# Designing a minibinder against lumazine synthase

The target was 6,7-dimethyl-8-ribityllumazine synthase from Anaeromyxobacter dehalogenans.

Target sequence: MNVYEGSLVGTGLKAALVVARFNSLVTEQLLVGAADALRRHGVADGDVDVFRCPGTFELPAVLRRVVATGRYDAVVALGAVIRGGTPHFEYVSAEVTKGVAHVAMEAGCAVAMGVLTCDSMEQALERAGVKAGNKGAEAAAAAVEQANVLRAIARAPARKAE

Starting binder sequence: GRAFLENILRYLEQNDVSEKDLLVIIRILLRYLDDDDDDVDDEDTRDYLREIIAVMKKKVKSHGFENNKEIMKKLKELEAKV

Predicted structure:
């Protein structure tokens, strides 16, 4: 069997981090984690661009434009949705997830989701570099791996028919 | 590490925070210190914590939160770790 997989080596990749400003206490920690993960996987600091948007709801629209530039091998969405007093939390979370997935399906590059959906600010901070890892770092590592999978697919040799 | 504390300090300097959110920040800082018992205990880390504590004390006083026993208890606990 022929196996095509992605390494975690980010050398030579160009990356974009798209980060929501709303809930900045959480999203800035996600950004730090993502940037650190890219560096640890060998992505040069000069090959990482950061794009800021107002809130997590705006992430899919900005992601679509960033992907459309064709400049990036890996793009990471960073945001936080924290349950408030409104019953619409689940719908907002689902719409953002659906929007990011739609962009990822149409993209020619890796698109990874580092969006926290949590019941409280405390839960979100725990997953943004305190006790439960950093969701931004996880998404960045996934984006590197995915970018390398996509490169392996593109480089796969055509098989001759008999 | 230090970027986490720097971001908290910047957030506190740029925003008014509720009693609830201030308590969340104090609890998270206490948990952060419990998880960073290795080589994170240096002078830069202590300087950021001292500055964070000073800003939080100013907010407690200016917003009238000093009657919140849980905030005052947790803030003292945080001070003791510096």
């Amino acid at each position: 069997m022929n196996v095509y997989e992605g390494s975690l080596v980010g050398t030579g990749l160009k990356a974009a981090l798209v980060v929501a400003r709303f809930n900045s206490l959480v999203t800035e920690q996600l950004l730090v984690g993502a940037a650190d993960a890219l560096r640890r996987h060998g992505v040069a600091d000069g090959d990482v661009d950061v794009f800021r948007c107002p809130g997590t709801f705006e992430l899919p629209a900005v992601l679509r434009r960033v992907v459309a530039t064709g400049r990036y091998d890996a793009v990471v969405a960073l945001g936080a949705v924290i349950r408030g007093g409104t019953p619409h939390f689940e719908y907002v979370s689902a719409e953002v997830t659906k929007g990011v997935a739609h962009v990822a399906m149409e993209a020619g590059c890796a698109v990874a989701m580092g969006v926290l959906t949590c019941d409280s600010m405390e839960q979100a901070l725990e997953r943004a570099g305190v006790k439960a890892g950093n969701k931004g770092a996880e998404a960045a590592a996934a984006a590197v791996e995915q970018a390398n999978v996509l490169r392996a697919i593109a480089r796969a040799p055509a098989r001759k028919a008999e | 590490g230090r970027a986490f504390l720097e971001n908290i300090l910047r957030y506190l300097e740029q925003n008014d925070v509720s009693e609830k959110d201030l308590l969340v920040i104090i609890r998270i800082l206490l948990r952060y210190l419990d998880d960073d018992d290795d080589d994170v205990d240096d002078e830069d880390t202590r300087d950021y914590l001292r500055e964070i504590i000073a800003v939080m004390k100013k907010k407690v006083k200016s917003h009238g939160f000093e009657n919140n026993k849980e905030i005052m208890k947790k803030l003292k606990e945080l001070e003791a770790k510096v």

All structures and outcomes here were predicted by a structural model, and none was verified by measurement.

## Design 1: N7T

The replacement N7T, in the binder's first helix, increased predicted affinity and was kept. Asn7 had hydrogen bonded to the target's Gln29. Thr7 gave up that bond but rested against both Glu28 and Gln29, so its compact, branched side chain may have fitted this target helix better. Elsewhere, binder Phe4 reached target Gly129, binder Tyr11 met target Ser24, and binder Arg27 formed a salt bridge with target Glu122, while binder Ala3 drew back from target Val32.

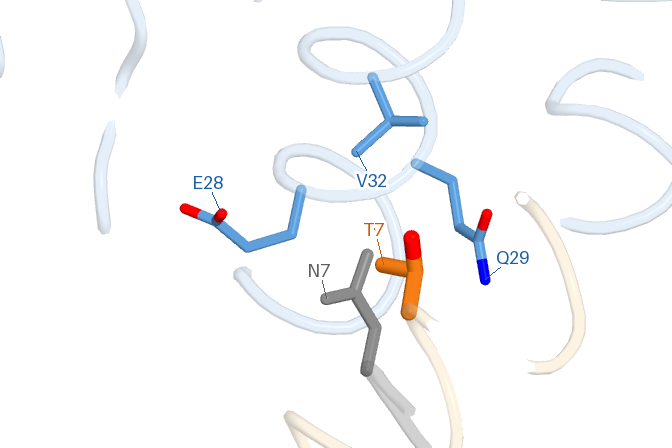
N7T, with the old side chain in gray, the new one in orange, and target residues Glu28, Gln29 and Val32 in blue. Throughout, dashed lines are the polar contacts of just the one model drawn; some don't hold up in repeat predictions, and the text doesn't count them.

## Design 2: V24A, E51Q and I53V

Together, V24A, E51Q and I53V were expected to reduce affinity, and they were dropped. In the binder's second helix, Val24 had touched the target's Met121 and Glu122, whereas Ala24 reached only Met121. The recently gained contacts with target Gly129 and Ser24 also disappeared. Positions 51 and 53, in the third helix, had no lasting contact with the target before or after. No single replacement could be blamed.

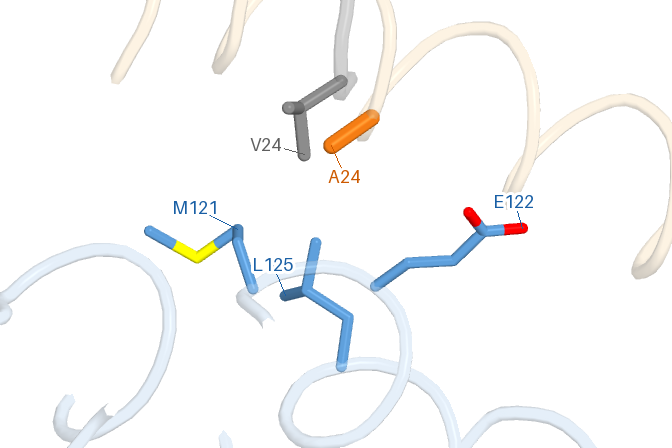
V24A beside target residues Met121, Glu122 and Leu125.

## Design 3: G1S and K74S

Predicted affinity decreased with G1S and K74S, leaving design 1 as the best design so far. Neither the binder's first residue nor position 74, in its fourth helix, engaged the target consistently in either form. The salt bridge from binder Arg27 to target Glu122 was lost, but the contacts did not reveal why.

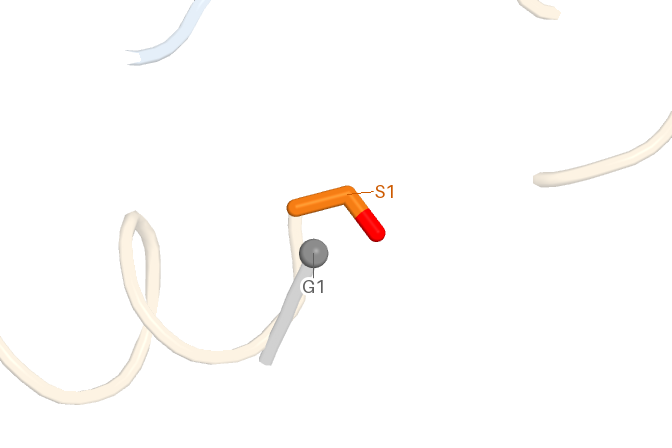
G1S, with no target residue near enough to be drawn.

## Design 4: I25V, I28V and Y32L

The second-helix replacements I25V, I28V and Y32L increased predicted affinity, and all were carried forward. Val25 lay against the target's Leu25, as Ile25 had. Val28 retained the contacts of Ile28 with target Leu125 and Val130 and added Glu122. Tyr32 had only grazed target Val130, and Leu32 grazed both Val130 and Lys131.

Binder Tyr11 also gained a hydrogen bond to target Ser24, and binder Asp35 a salt bridge with target Lys131. Smaller hydrophobic side chains may have let the helix settle more closely, although their separate contributions were unknown.

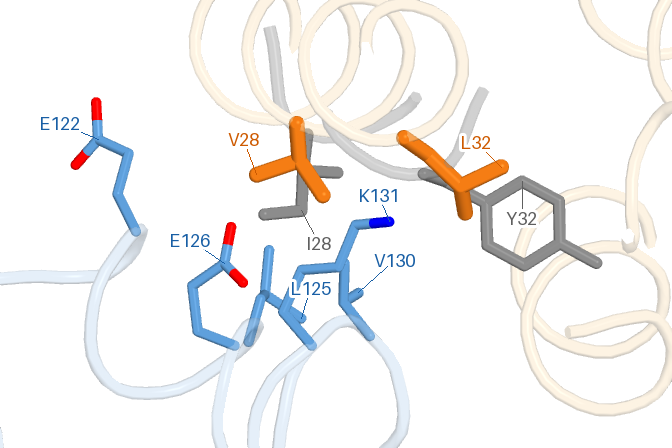
I28V and Y32L with target residues Glu122, Leu125, Glu126, Val130 and Lys131.

## Design 5: Y11M

Y11M, in the first helix, was expected to reduce affinity greatly and was discarded. Tyr11 had sat against the target's Ser24 and Leu25 and hydrogen bonded to Ser24. Met11 still touched both, and Glu28 too, but made no such bond. This suggested that the site favored a rigid ring with a polar hydroxyl over a flexible, nonpolar chain.

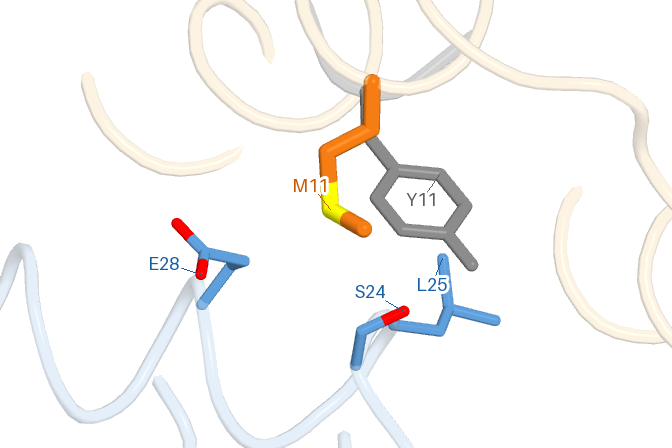
Y11M next to target residues Ser24, Leu25 and Glu28.

## Design 6: V24A

Made alone on design 4, V24A increased predicted affinity and became part of the best design so far. Ala24 touched the target's Met121 and Glu122 just as Val24 had, so the contacts did not explain the gain, though alanine's preference for helices may have helped. The decrease in design 2 could therefore have come from the accompanying replacements or from the different neighbors on the second helix.

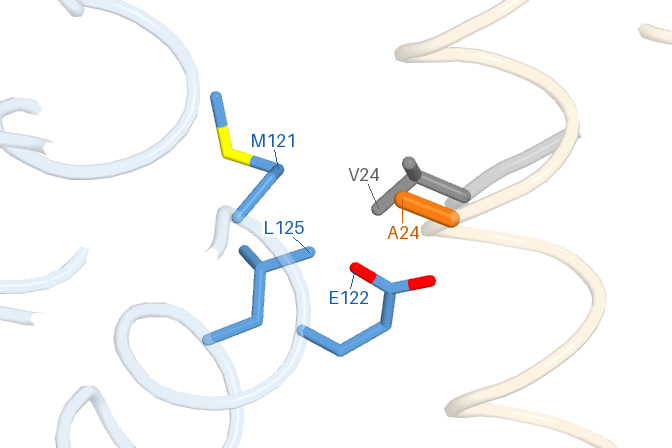
V24A with target residues Met121, Glu122 and Leu125.

## Design 7: V25F and R27K

Combining V25F with R27K caused a large decrease in predicted affinity, and neither was kept. Binder Val25 had contacted target Leu25, and binder Arg27 had paired with target Glu122. The new design could not be placed reliably on the target, so its contacts were unknown. A phenyl ring might have crowded a space suited to valine, but the lysine could also have contributed.

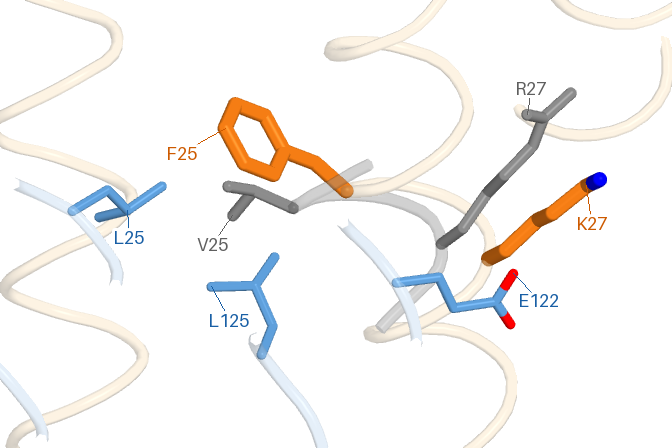
V25F and R27K with target residues Leu25, Glu122 and Leu125.

## Design 8: R31N

Predicted affinity was essentially unchanged by R31N, so the binder retained Arg31. From the second helix, this arginine had formed a salt bridge with the target's Glu126, which the shorter, neutral Asn31 hardly reached. The bridge apparently added little, as can happen when water competes for charged groups.

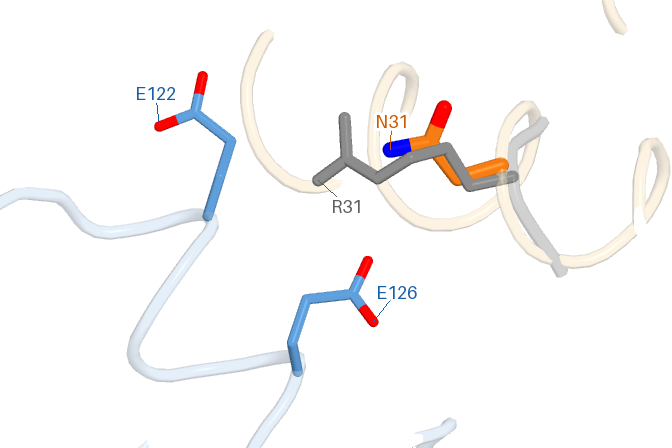
R31N near target residues Glu122 and Glu126.

## Design 9: R27E

The charge reversal R27E decreased predicted affinity and was set aside. Where Arg27 had made a salt bridge with the target's Glu122, Glu27 put one negative charge close to another. Exchanging attraction for repulsion probably explained why this cost more than neutralizing nearby Arg31 on the binder.

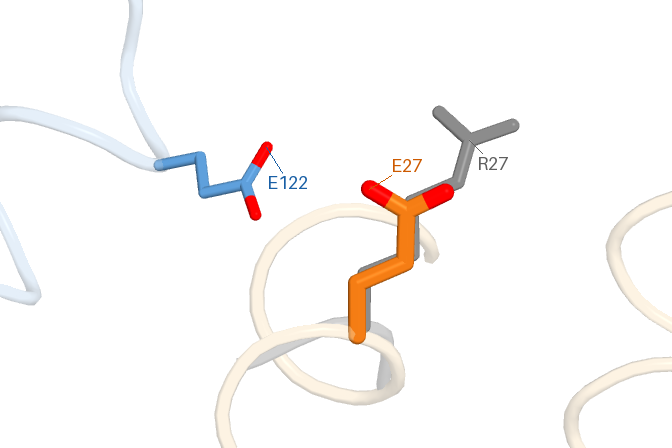
R27E beside target residue Glu122.

## Design 10: I8V and L32R

I8V and L32R together were expected to reduce affinity sharply, and design 6 remained the best design so far. In the first helix, Ile8 had skimmed the target's Leu25 and Gln29, while Val8 sat more firmly on Leu25. In the second, Arg32 traded the faint contact of Leu32 with target Val130 for equally faint ones with Gln29, Leu125, Ala128 and Gly129.

The binder shifted, and its Phe4 lost a backbone hydrogen bond to target Gln29 along with contacts to Gly129 and Val130. A long, charged side chain may have disturbed this largely nonpolar patch, but L32R was not tested alone.

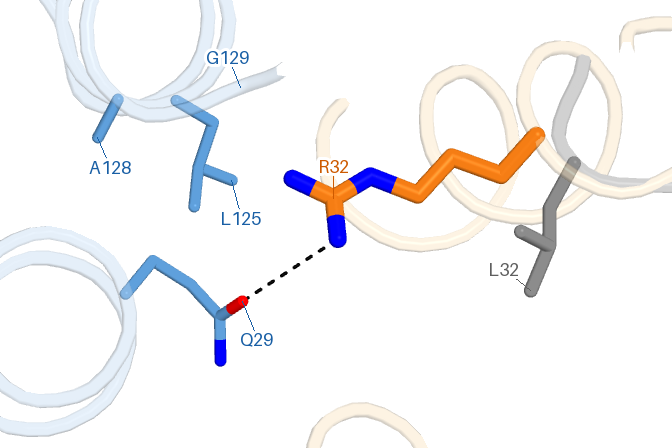
L32R, with the old binder overlaid on the new pose, near target residues Gln29, Leu125, Ala128 and Gly129.

## Design 11: F4L

Predicted affinity decreased steeply with F4L, which was not adopted. From the first helix, Phe4 had spanned the target's Gln29, Leu125, Gly129 and Val130, with a backbone hydrogen bond to Gln29. Leu4 kept only the packing against Gln29. Binder Ala3 and Thr7 gained hydrogen bonds to that residue, but Thr7 left target Val32 and binder Tyr11 no longer rested on target Ser24. Leucine seemed unable to stand in for a broad ring linking the target's helices and loop.

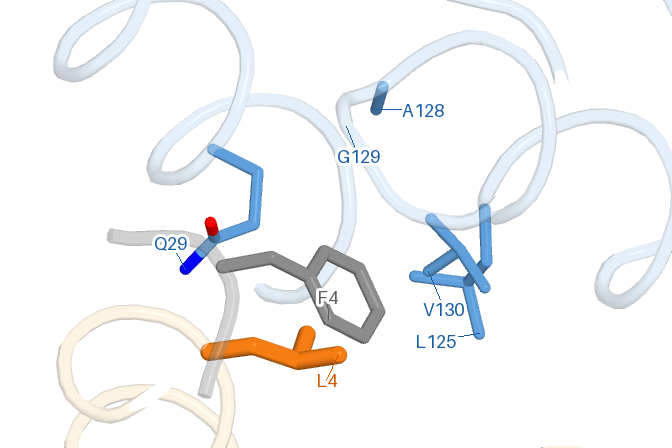
F4L among target residues Gln29, Leu125, Ala128, Gly129 and Val130.

## Design 12: F4L, D21V and L32F

The set F4L, D21V and L32F brought a large decrease in predicted affinity and was dropped. Leu4 reached the target's Gln29 and Val130 but missed Leu125 and Gly129. In the second helix, Asp21 had lain against target Leu25 and Met121, whereas Val21 merely brushed Met121. Phe32 lost even the light touch of Leu32 on target Val130. In this combination, a ring at position 32 evidently did not make up for the one removed from position 4.

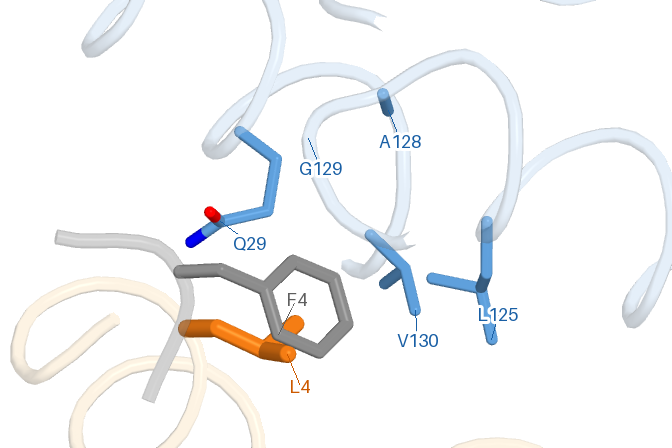
F4L with target residues Gln29, Leu125, Ala128, Gly129 and Val130.

## Design 13: T7D and R10K

T7D and R10K, both in the first helix, were expected to reduce affinity greatly and were not retained. Thr7 had nestled against the target's Glu28, Gln29 and Val32, but Asp7 offered only a hydrogen bond to Gln29. Lys10 lost the marginal contact of Arg10 with target Val32, and binder Phe4 and Tyr11 also lost contacts. Aspartate lacks threonine's methyl group and would bring negative charge near target Glu28, either of which might have contributed.

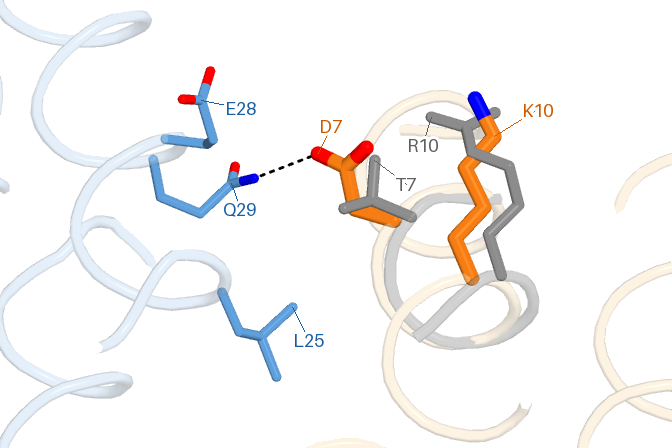
T7D and R10K, with the old binder overlaid on the new pose, near target residues Leu25, Glu28 and Gln29.

## Design 14: F4M

A large decrease in predicted affinity followed F4M, so Phe4 stayed. Met4 preserved the backbone hydrogen bond to the target's Gln29 and the packing against Gln29 and Val130, but not against Leu125 or Gly129. Binder Thr7, Tyr11 and Asp21 lost some packing as well. As with leucine, hydrophobic character alone appeared insufficient without the ring's shape.

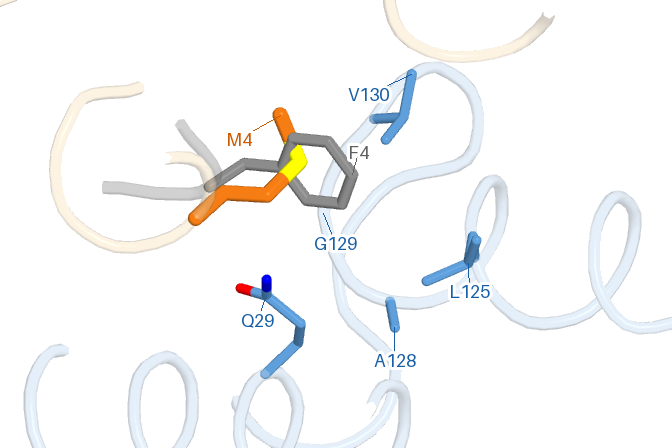
F4M among target residues Gln29, Leu125, Ala128, Gly129 and Val130.

## Design 15: F4R and R27K

Pairing F4R with R27K decreased predicted affinity, and both were left behind. Arg4 lay along the target's Gly129 and Val130 and hydrogen bonded to the Val130 backbone, but gave up the contacts of Phe4 with target Gln29 and Leu125. Lys27 preserved the salt bridge to target Glu122 and also leaned against it. The new bond to the loop may have helped make this decrease smaller than those with leucine or methionine, though the arginine's effect was not isolated.

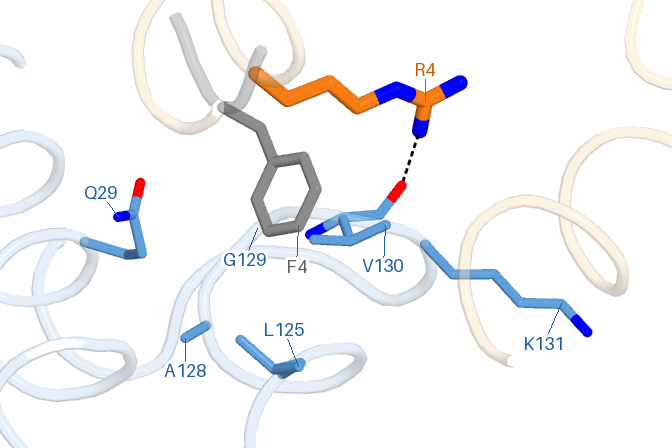
F4R with target residues Gln29, Leu125 and Ala128 through Lys131.

## Design 16: R10L

R10L was expected to reduce affinity and was not carried forward. Arg10 had only a glancing contact with the target's Val32, and Leu10 had no persistent contact at all. So small a difference did not readily explain the result, although a positive charge may have been useful near the acidic residues of this target helix.

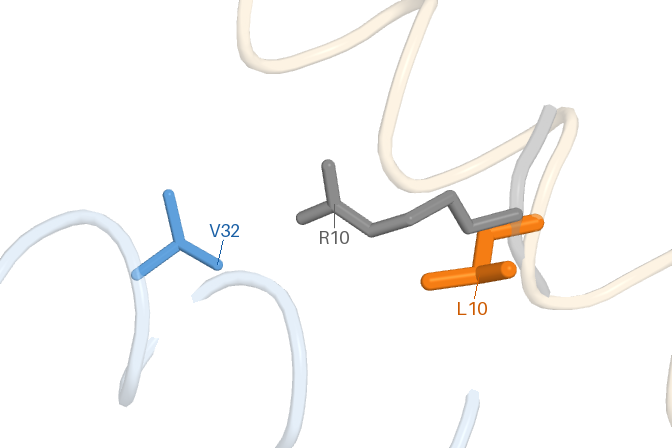
R10L near target residue Val32.

## Design 17: D21L

With D21L, predicted affinity decreased sharply, and design 6 was still the best design so far. Asp21 had contacted the target's Leu25 and Met121, while Leu21 touched only Leu25. Binder Phe4, Thr7 and Val25 also parted from target Gly129, Val32 and Leu25, respectively. Despite its hydrophobic partners, this position seemed to prefer a short, polar residue, a reading consistent with the valine in design 12.

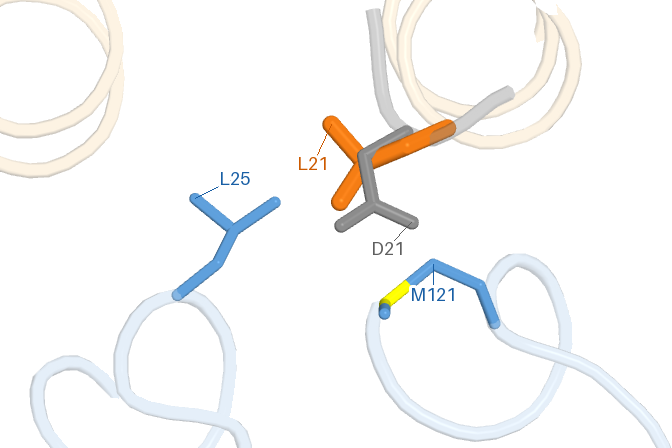
D21L beside target residues Leu25 and Met121.

## Design 18: A3L and Q14R

A3L and Q14R, both in the first helix, were expected to enhance affinity and were kept. Ala3 had scarcely reached the target's Gln29 and Val32, whereas the longer Leu3 settled against Val32 and Asp36. Neither Gln14 nor Arg14 held a stable contact, and binder Thr7 let go of target Glu28. The added packing by Leu3 was a plausible source of the gain, but an effect of Arg14 could not be excluded.

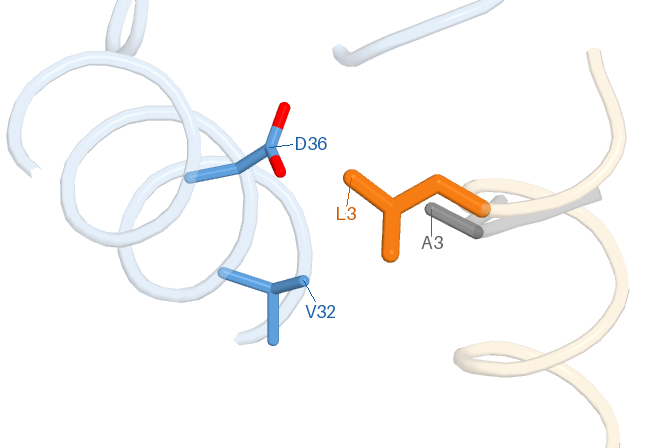
A3L next to target residues Val32 and Asp36.

## The final design

Design 18 was the best overall, with a confidently modelled interface and much higher predicted affinity than the starting binder. It carried A3L, N7T, Q14R, V24A, I25V, I28V and Y32L.

Final binder sequence: GRLFLETILRYLERNDVSEKDLLAVIRVLLRLLDDDDDDVDDEDTRDYLREIIAVMKKKVKSHGFENNKEIMKKLKELEAKV

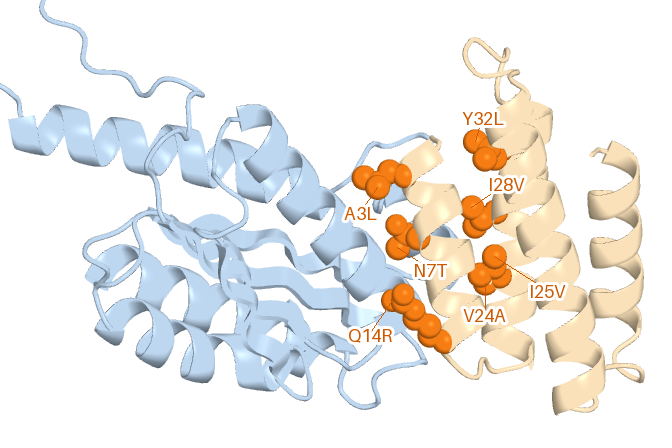
The final complex, with the target in pale blue, the binder in pale orange, and side chains that differ from the start as orange spheres.

## What this target wants from a binder

The predictions favored aromatic anchors on the binder's first helix. Phe4 spanned target Gln29, Leu125, Gly129 and Val130, while Tyr11 combined packing with hydrogen bonds to target Ser24 and the Leu25 backbone. Between them, a compact, uncharged Thr7 suited target Gln29 and Val32. Leu3, introduced together with Arg14, extended the interface to target Asp36.

On the second helix, the predictions favored small hydrophobic residues, with Ala24, Val25 and Val28 covering target Leu25, Met121, Glu122 and Leu125. They also favored keeping the short, polar Asp21 and a positive charge at position 27, opposite target Glu122. Binder Arg31 and Asp35 formed salt bridges with target Glu126 and Lys131, respectively, though the Arg31 bridge appeared dispensable.

The predictions argued against removing either aromatic anchor, placing leucine at binder position 10 or 21, or making position 27 acidic. Bulky residues at 25 or 32 and aspartate at 7 also looked unfavorable, with less certainty because they were tried only alongside other replacements.